Design review of a minibinder against a HIRAN domain-containing protein

The target was a HIRAN domain-containing protein from Alphaproteobacteria.

Target sequence: MAGDKRFAKDRHRPDGKWVQATTMQNVVSVQHRKPEAQAFADAARKAEKKGLQYGVQLEHQPNNPHDPNAIAVYGISEKKGLFSKSVAEWHIGYLESELAAELVSDLISKNIQIAAELHSIYESDSGFLDFNIIVLAPPGHSESARRKSKQ

Starting binder sequence: QRVFDEDEIERAFRDARAADPGGSEALRRAATYFNADGTLDRERLFPAYLVLRSSPSPRPFLLRR

Predicted starting complex, target first:
């Protein structure tokens, strides 16, 4: 059913005060990183069943030879062993390039922190994976606030 | 896949704060993840990791050394 194919409730975000810097965004290039994307989806599903935490985070790659604005998306999941916990991460894809350039210009280049929250994970019966996230920024840097400042 | 245990995350926090004592508000907020005895609260491992991962400087690449 559709509920089984779509999971991961929103609000997996870092502590602190955050506003939405973007609307919901699809992670791109997932198919080029399918083994890591699949591993994250599997880990997130296990974490959800076990009541463990999972989410996403962003990494700006200024030294990326193809795009100095590139912002990688990492899936992150808590794992629990018999006597300890650990955190695992996987590089699952990227933000769309025009959005990444906007975020670098508006926020990262000005040393304004960004973060992300996982909105949903979709996995089809054929194994197609789709990740939706929302980019977060400190108060004052919402999508609407930035749009107004450029008018 | 990269995997980070409790000791690695605790050490990364301490190193990041020591290396940049005027660091980000997120790193200063990280003190809330420590117990009264100075150890990392294991129930807050994931939020602590997210703070490290989201820090603009230093980056959590310190966890990869």
């Amino acid at each position: 059913m559709a509920g089984d194919k779509r999971f991961a409730k929103d609000r997996h975000r870092p502590d602190g005060k955050w506003v939405q810097a973007t609307t919901m965004q699809n992670v791109v290039s997932v198919q080029h990183r399918k083994p890591e994307a699949q591993a994250f989806a599997d880990a997130a599903r296990k974490a959800e069943k076990k009541g463990l935490q999972y989410g996403v985070q962003l990494e700006h790659q200024p030294n990326n030879p193809h795009d100095p604005n590139a912002i990688a998306v990492y899936g992150i999941s808590e794992k629990k062993g018999l006597f300890s916990k650990s955190v695992a991460e996987w590089h699952i894809g990227y933000l769309e390039s025009e959005l990444a350039a906007e975020l670098v210009s508006d926020l990262i280049s000005k040393n304004i922190q960004i973060a992300a929250e996982l909105h949903s994970i979709y996995e089809s019966d054929s194994g197609f994976l789709d990740f939706n996230i929302i980019v977060l920024a400190p108060p004052g840097h919402s999508e609407s606030a930035r749009r107004k400042s450029k008018q | 896949q990269r995997v980070f245990d409790e000791d690695e995350i605790e050490r990364a926090f301490r190193d990041a704060r020591a290396a940049d004592p005027g660091g980000s508000e997120a790193l200063r907020r990280a003190a809330t993840y420590f117990n009264a005895d100075g150890t990392l609260d294991r129930e807050r491992l994931f939020p602590a990791y997210l703070v490290l991962r989201s820090s603009p400087s230093p980056r959590p690449f310190l966890l990869r050394r």

All structures and outcomes described here were predicted by computation, and none was measured experimentally.

The first variant combined F46K, R53Y and P56Q. In the binder's third helix, F46 rested on target Q53, Y54, I76, S77 and E78, while R53 lay against target Q57 and formed salt bridges with E59 and E89. Loop residue P56 grazed target N111 and Q113. All told, the variant was predicted to bind much more weakly than the starting design. It had no reliable placement, possibly because aromatic packing and charge pairing disappeared together.

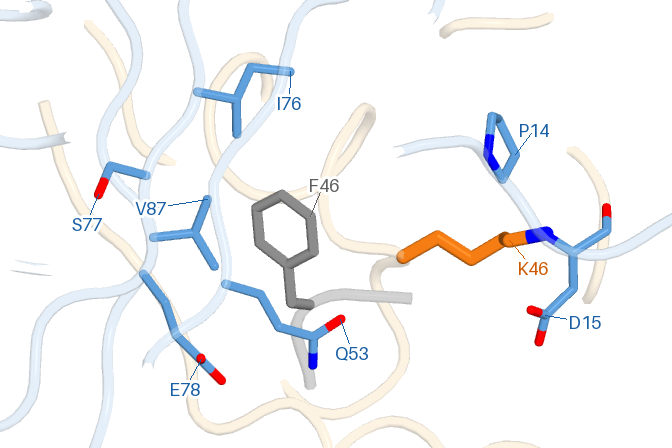
F46K overlaid on the earlier pose near target P14, D15, Q53, I76, S77, E78 and V87, with the old side chain gray, the new orange and target residues blue. Dashes in these pictures mark polar contacts in a single prediction; only those that persist from model to model count as bonds in the text.

R42Q, L50E and R53K came next, all in the third helix. Binder R42 brushed target F83 and K85, L50 sat on target P14, and R53 paired with target E59 and E89. Predicted engagement of the target waned sharply, so the starting design remained the current lead. No dependable pose emerged, and the edits could not be judged separately.

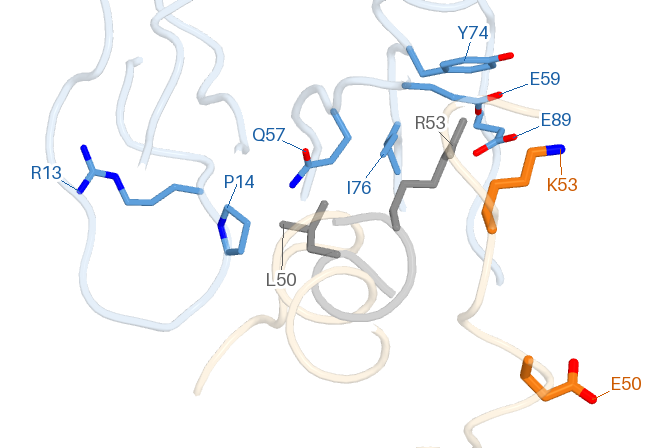
R53K and L50E overlaid on the earlier pose near target R13, P14, Q57, E59, Y74, I76 and E89.

Y49F removed the hydroxyl from a third-helix tyrosine that touched target I76 and V87 and hydrogen-bonded to E89. Relative to the current lead, Y49F was predicted to bind better, and it was carried forward. The ring kept its hydrophobic partners, and binder L50 gained packing against target I76. This nonpolar patch may have made burying a hydroxyl cost more than its hydrogen bond returned.

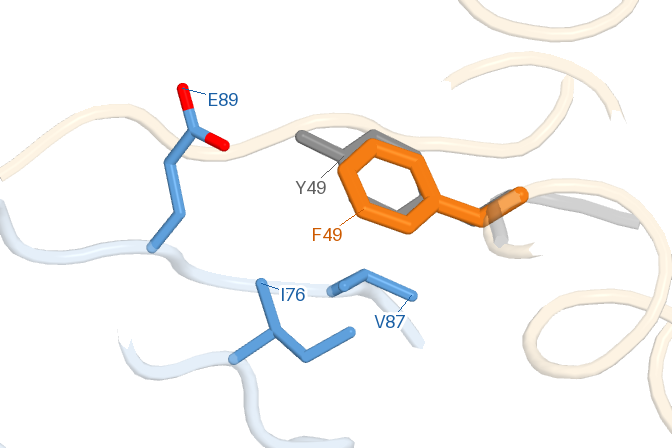
Y49F with target I76, V87 and E89.

F4Y added a hydroxyl in the binder's strand, where F4 paired backbone to backbone with target V87 and leaned on E89. As a result of F4Y, predicted affinity was gained, and the edit joined the current lead. Y4 preserved those contacts and added a hydrogen bond to target E89, the likely source of the benefit.

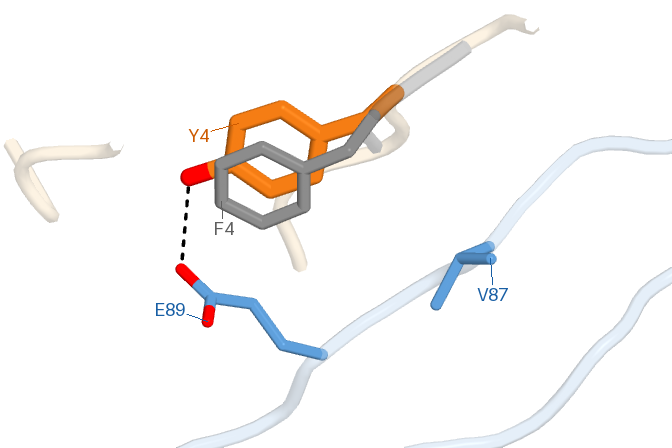
F4Y with target V87 and E89.

Q1R, R29L and L45S were tried together. Binder Q1 hydrogen-bonded to target K79 and W90, second-helix R29 skimmed target Q113, and third-helix L45 lay across target K85, S86 and V87. With these edits applied, contact with the target was expected to weaken greatly. The binder shifted, R1 sat near the like charge of target K79, and neither L29 nor S45 held a lasting contact. Both repulsion and lost packing may have contributed.

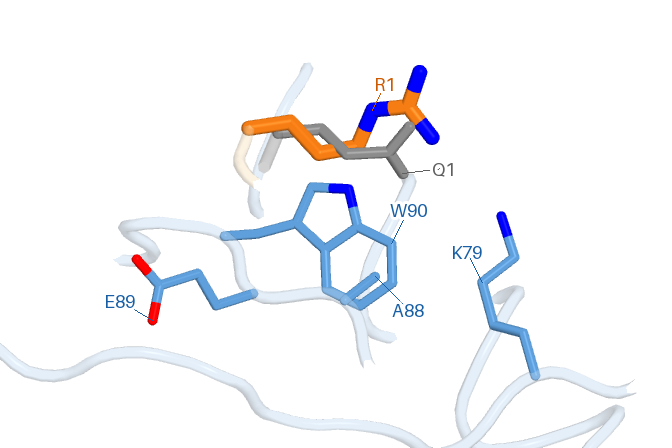
Q1R with target K79, A88, E89 and W90.

Another variant paired R42L with F49G. Binder R42 touched target K85, with a backbone hydrogen bond, and sat near the positive K80, while binder F49 covered target I76 and V87. All told, the modelled variant bound far more weakly. It could not be placed with confidence. Glycine removes the ring and tends to destabilize helices, a plausible cause, although R42L could have shared the responsibility.

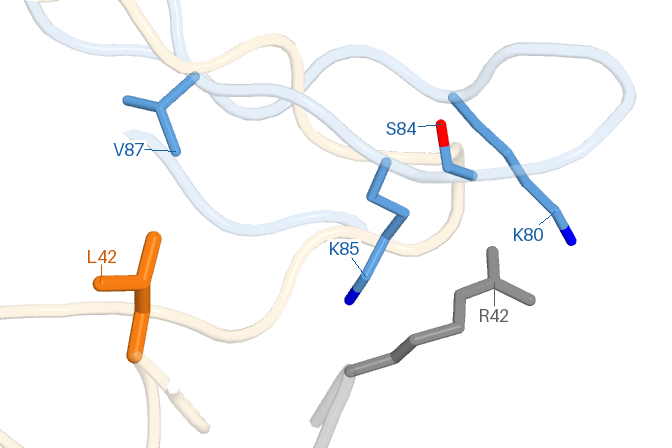
R42L overlaid on the earlier pose near target K80, S84, K85 and V87.

F46V and R64Y replaced the ring lying on target Q53, Y54, I76 and E78, and a tail arginine that paired with target E59 and hydrogen-bonded to Y74. Computed engagement of the target waned steeply. V46 reached only target Q53 and E78, and Y64 found no stable partner. Valine was probably too short to fill the site, though the lost salt bridge may also have mattered.

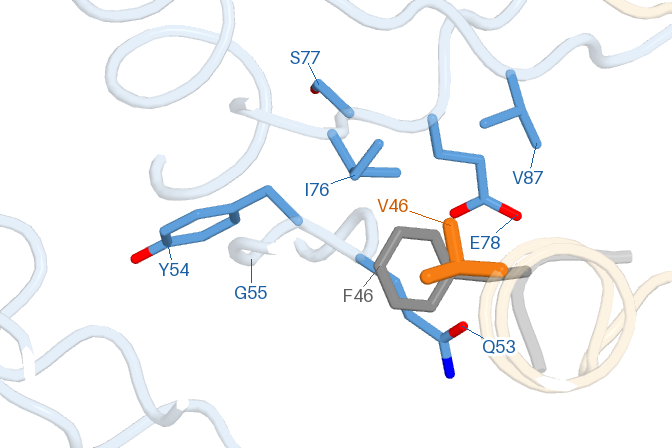
F46V with target Q53, Y54, G55, I76, S77, E78 and V87.

Y33R changed a second-helix tyrosine that touched and hydrogen-bonded to target D15. Relative to the current lead, Y33R was predicted to bind far worse. R33 formed a salt bridge with target D15, while binder R42 lost its backbone hydrogen bond to target K85. These contacts did not readily explain so large a drop, but charge complementarity evidently was not enough.

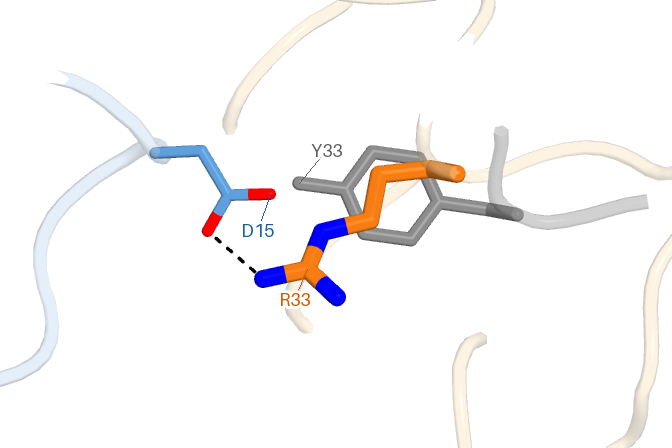
Y33R with target D15.

Q1R was then made alone, replacing the terminal glutamine that hydrogen-bonded to target K79 and W90 and rested against the tryptophan. As a result of Q1R, predicted affinity was lost. R1 merely brushed target E89, suggesting that a neutral amide suited the spot beside the lysine better. The drop was smaller than with R29L and L45S included, so at least one of those had probably added harm.

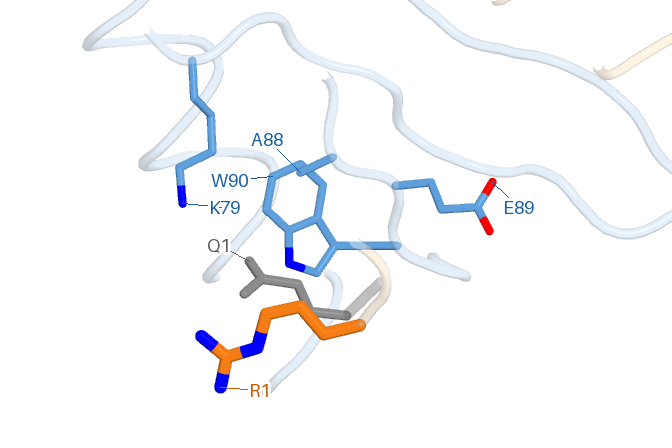
Q1R with target K79, A88, E89 and W90.

R29K, F49H and R64E followed. Binder R29 had only glancing contact with target Q113, F49 sat on target I76 and V87, and R64 engaged target E59 and Y74. With these edits applied, contact with the target was expected to weaken severely. No trustworthy pose resulted. A polar histidine on the hydrophobic patch and a glutamate facing target E59 were both plausible liabilities.

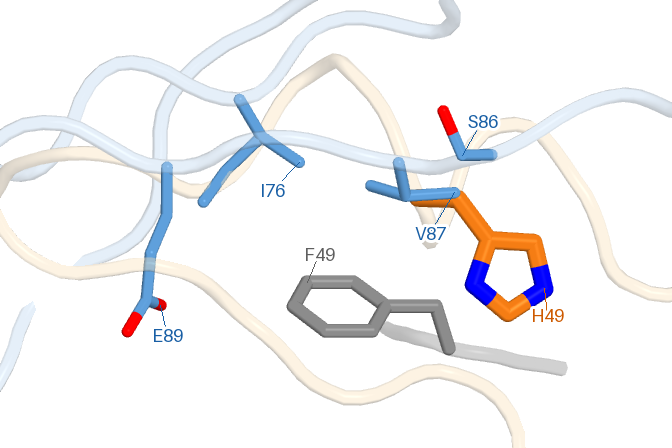
F49H overlaid on the earlier pose near target I76, S86, V87 and E89.

R29L and R64N neutralized the arginine that grazed target Q113 and the one that held target E59 and Y74. All told, the variant was predicted to bind more weakly, and the current lead still carried only Y49F and F4Y. Neither new side chain kept a steady contact. Losing the richer interactions of binder R64 seemed the likelier cause, though that edit was not isolated.

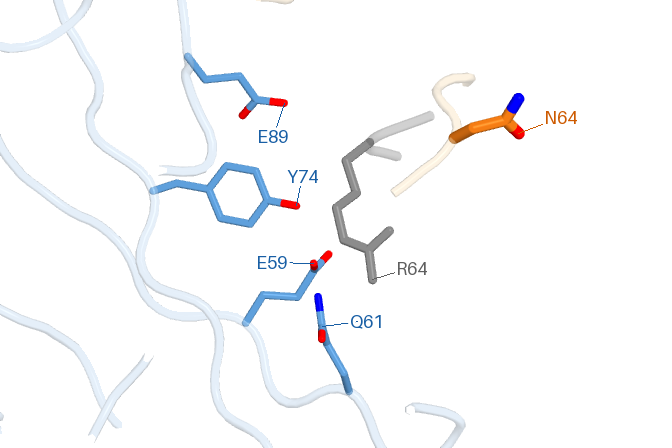
R64N with target E59, Q61, Y74 and E89.

E6V, P58L and F61A altered the binder's periphery. First-helix E6 lightly touched target K85, while P58 and F61, in the binder's fourth helix, had no persistent target contact. Predicted engagement of the target intensified, and all three edits were kept. The new residues added no contacts, and backbone hydrogen bonds from binder R42 to target K85 and binder L50 to target Q57 disappeared. The contacts therefore left the gain unexplained.

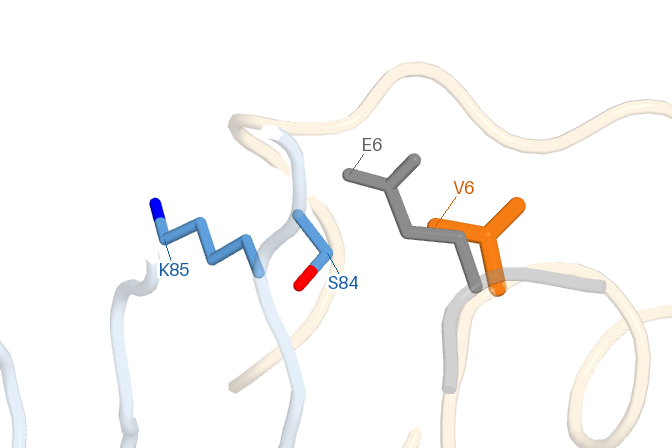
E6V with target S84 and K85.

R53Y, now alone, replaced the arginine that bridged target E59 and E89. Relative to the current lead, R53Y was expected to bind much worse. Y53 settled against target Q57 but could form no salt bridges, suggesting that this acidic patch needed a positive charge. The edit may thus have contributed to the first variant's result as well.

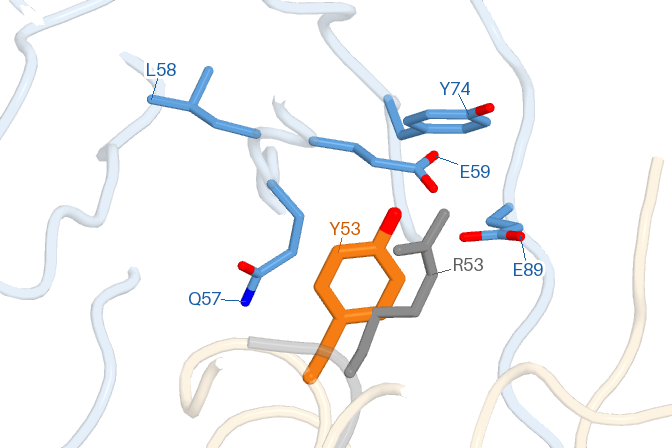
R53Y with target Q57, L58, E59, Y74 and E89.

V3E and L63R came together. In the binder's strand, V3 skimmed target S86, V87 and A88, and in its fourth helix, L63 just reached target E89. As a result of these edits, computed affinity was gained, and the variant became the current lead. E3 hydrogen-bonded to target S86 and packed against S86 and A88, while R63 formed salt bridges with target E59 and E89. Binder L50 also regained its backbone bond to target Q57. Either edit could have helped by turning a marginal hydrophobic contact into a specific polar one.

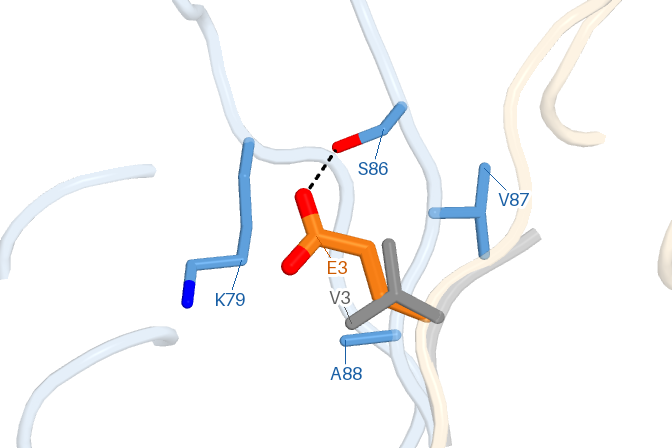
V3E with target K79, S86, V87 and A88.

F46Y added a hydroxyl to the ring seated among target Q53, Y54, I76, E78 and V87. With F46Y applied, contact with the target was expected to persist about unchanged, and the current lead kept F46. Y46 hydrogen-bonded to the backbone of target Y54 and G55, but both it and binder L45 lost their packing on target V87. The gains and losses may have cancelled.

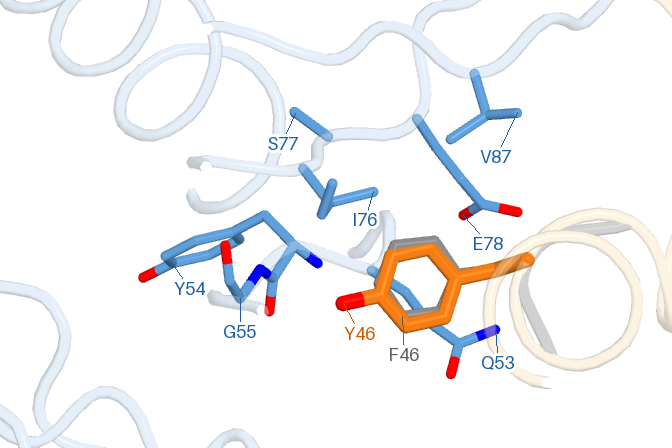
F46Y with target Q53, Y54, G55, I76, S77, E78 and V87.

L45R put a charge where leucine had lain across target K85, S86 and V87. All told, the L45R variant was predicted to bind much more weakly, and it was not kept. R45 paired with target E78 and still touched K85 and V87, but no longer S86, and binder F49 lost contact with target E89. As with the variant containing L45S, the result suggested a preference for a hydrophobic side chain here.

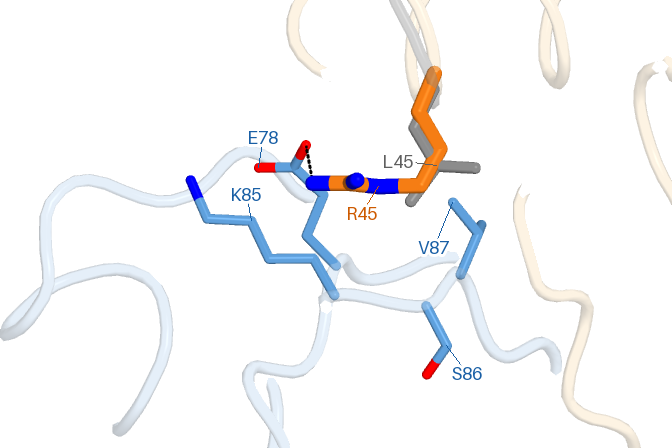
L45R with target E78, K85, S86 and V87.

The best design overall carried V3E, F4Y, E6V, Y49F, P58L, F61A and L63R. It was predicted to bind far better than the starting design, with a confidently modelled interface.

Final binder sequence: QREYDVDEIERAFRDARAADPGGSEALRRAATYFNADGTLDRERLFPAFLVLRSSPSLRPALRRR

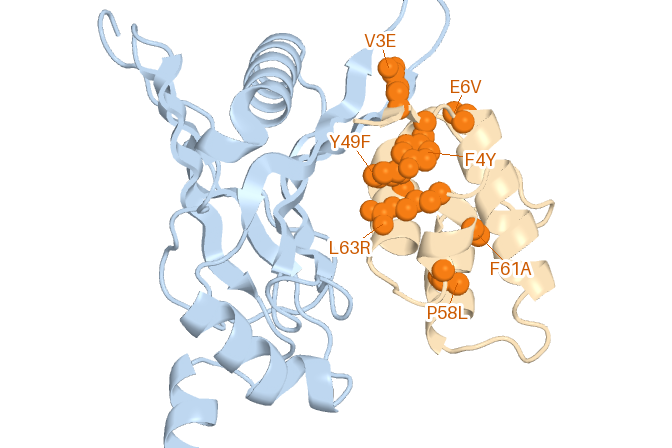
The final complex, with the target pale blue, the binder pale orange and side chains that differ from the start as orange spheres.

The predictions favored a binder strand whose backbone, at R2 and Y4, paired with target E89 and V87. Tyrosine at binder position 4 added a hydrogen bond to target E89, glutamine at position 1 suited target W90, and tyrosine at position 33 suited target D15. They also favored a hydrophobic helix face over target I76 and V87, with leucine at binder position 45, phenylalanine or tyrosine at 46, and phenylalanine at 49, supported by L50.

Opposite target E59 and E89, the predictions favored positive charge, above all binder R53, joined in the final model by binder R63 and, at E59, binder R59. Binder R63 and E3, which contacted target S86, were supported only as a pair, and E6V, P58L and F61A only as a group. The predictions disfavored arginine at binder positions 1, 33 and 45, even where it made a new salt bridge, as well as variants that shrank the hydrophobic face or removed arginines facing the acidic patch.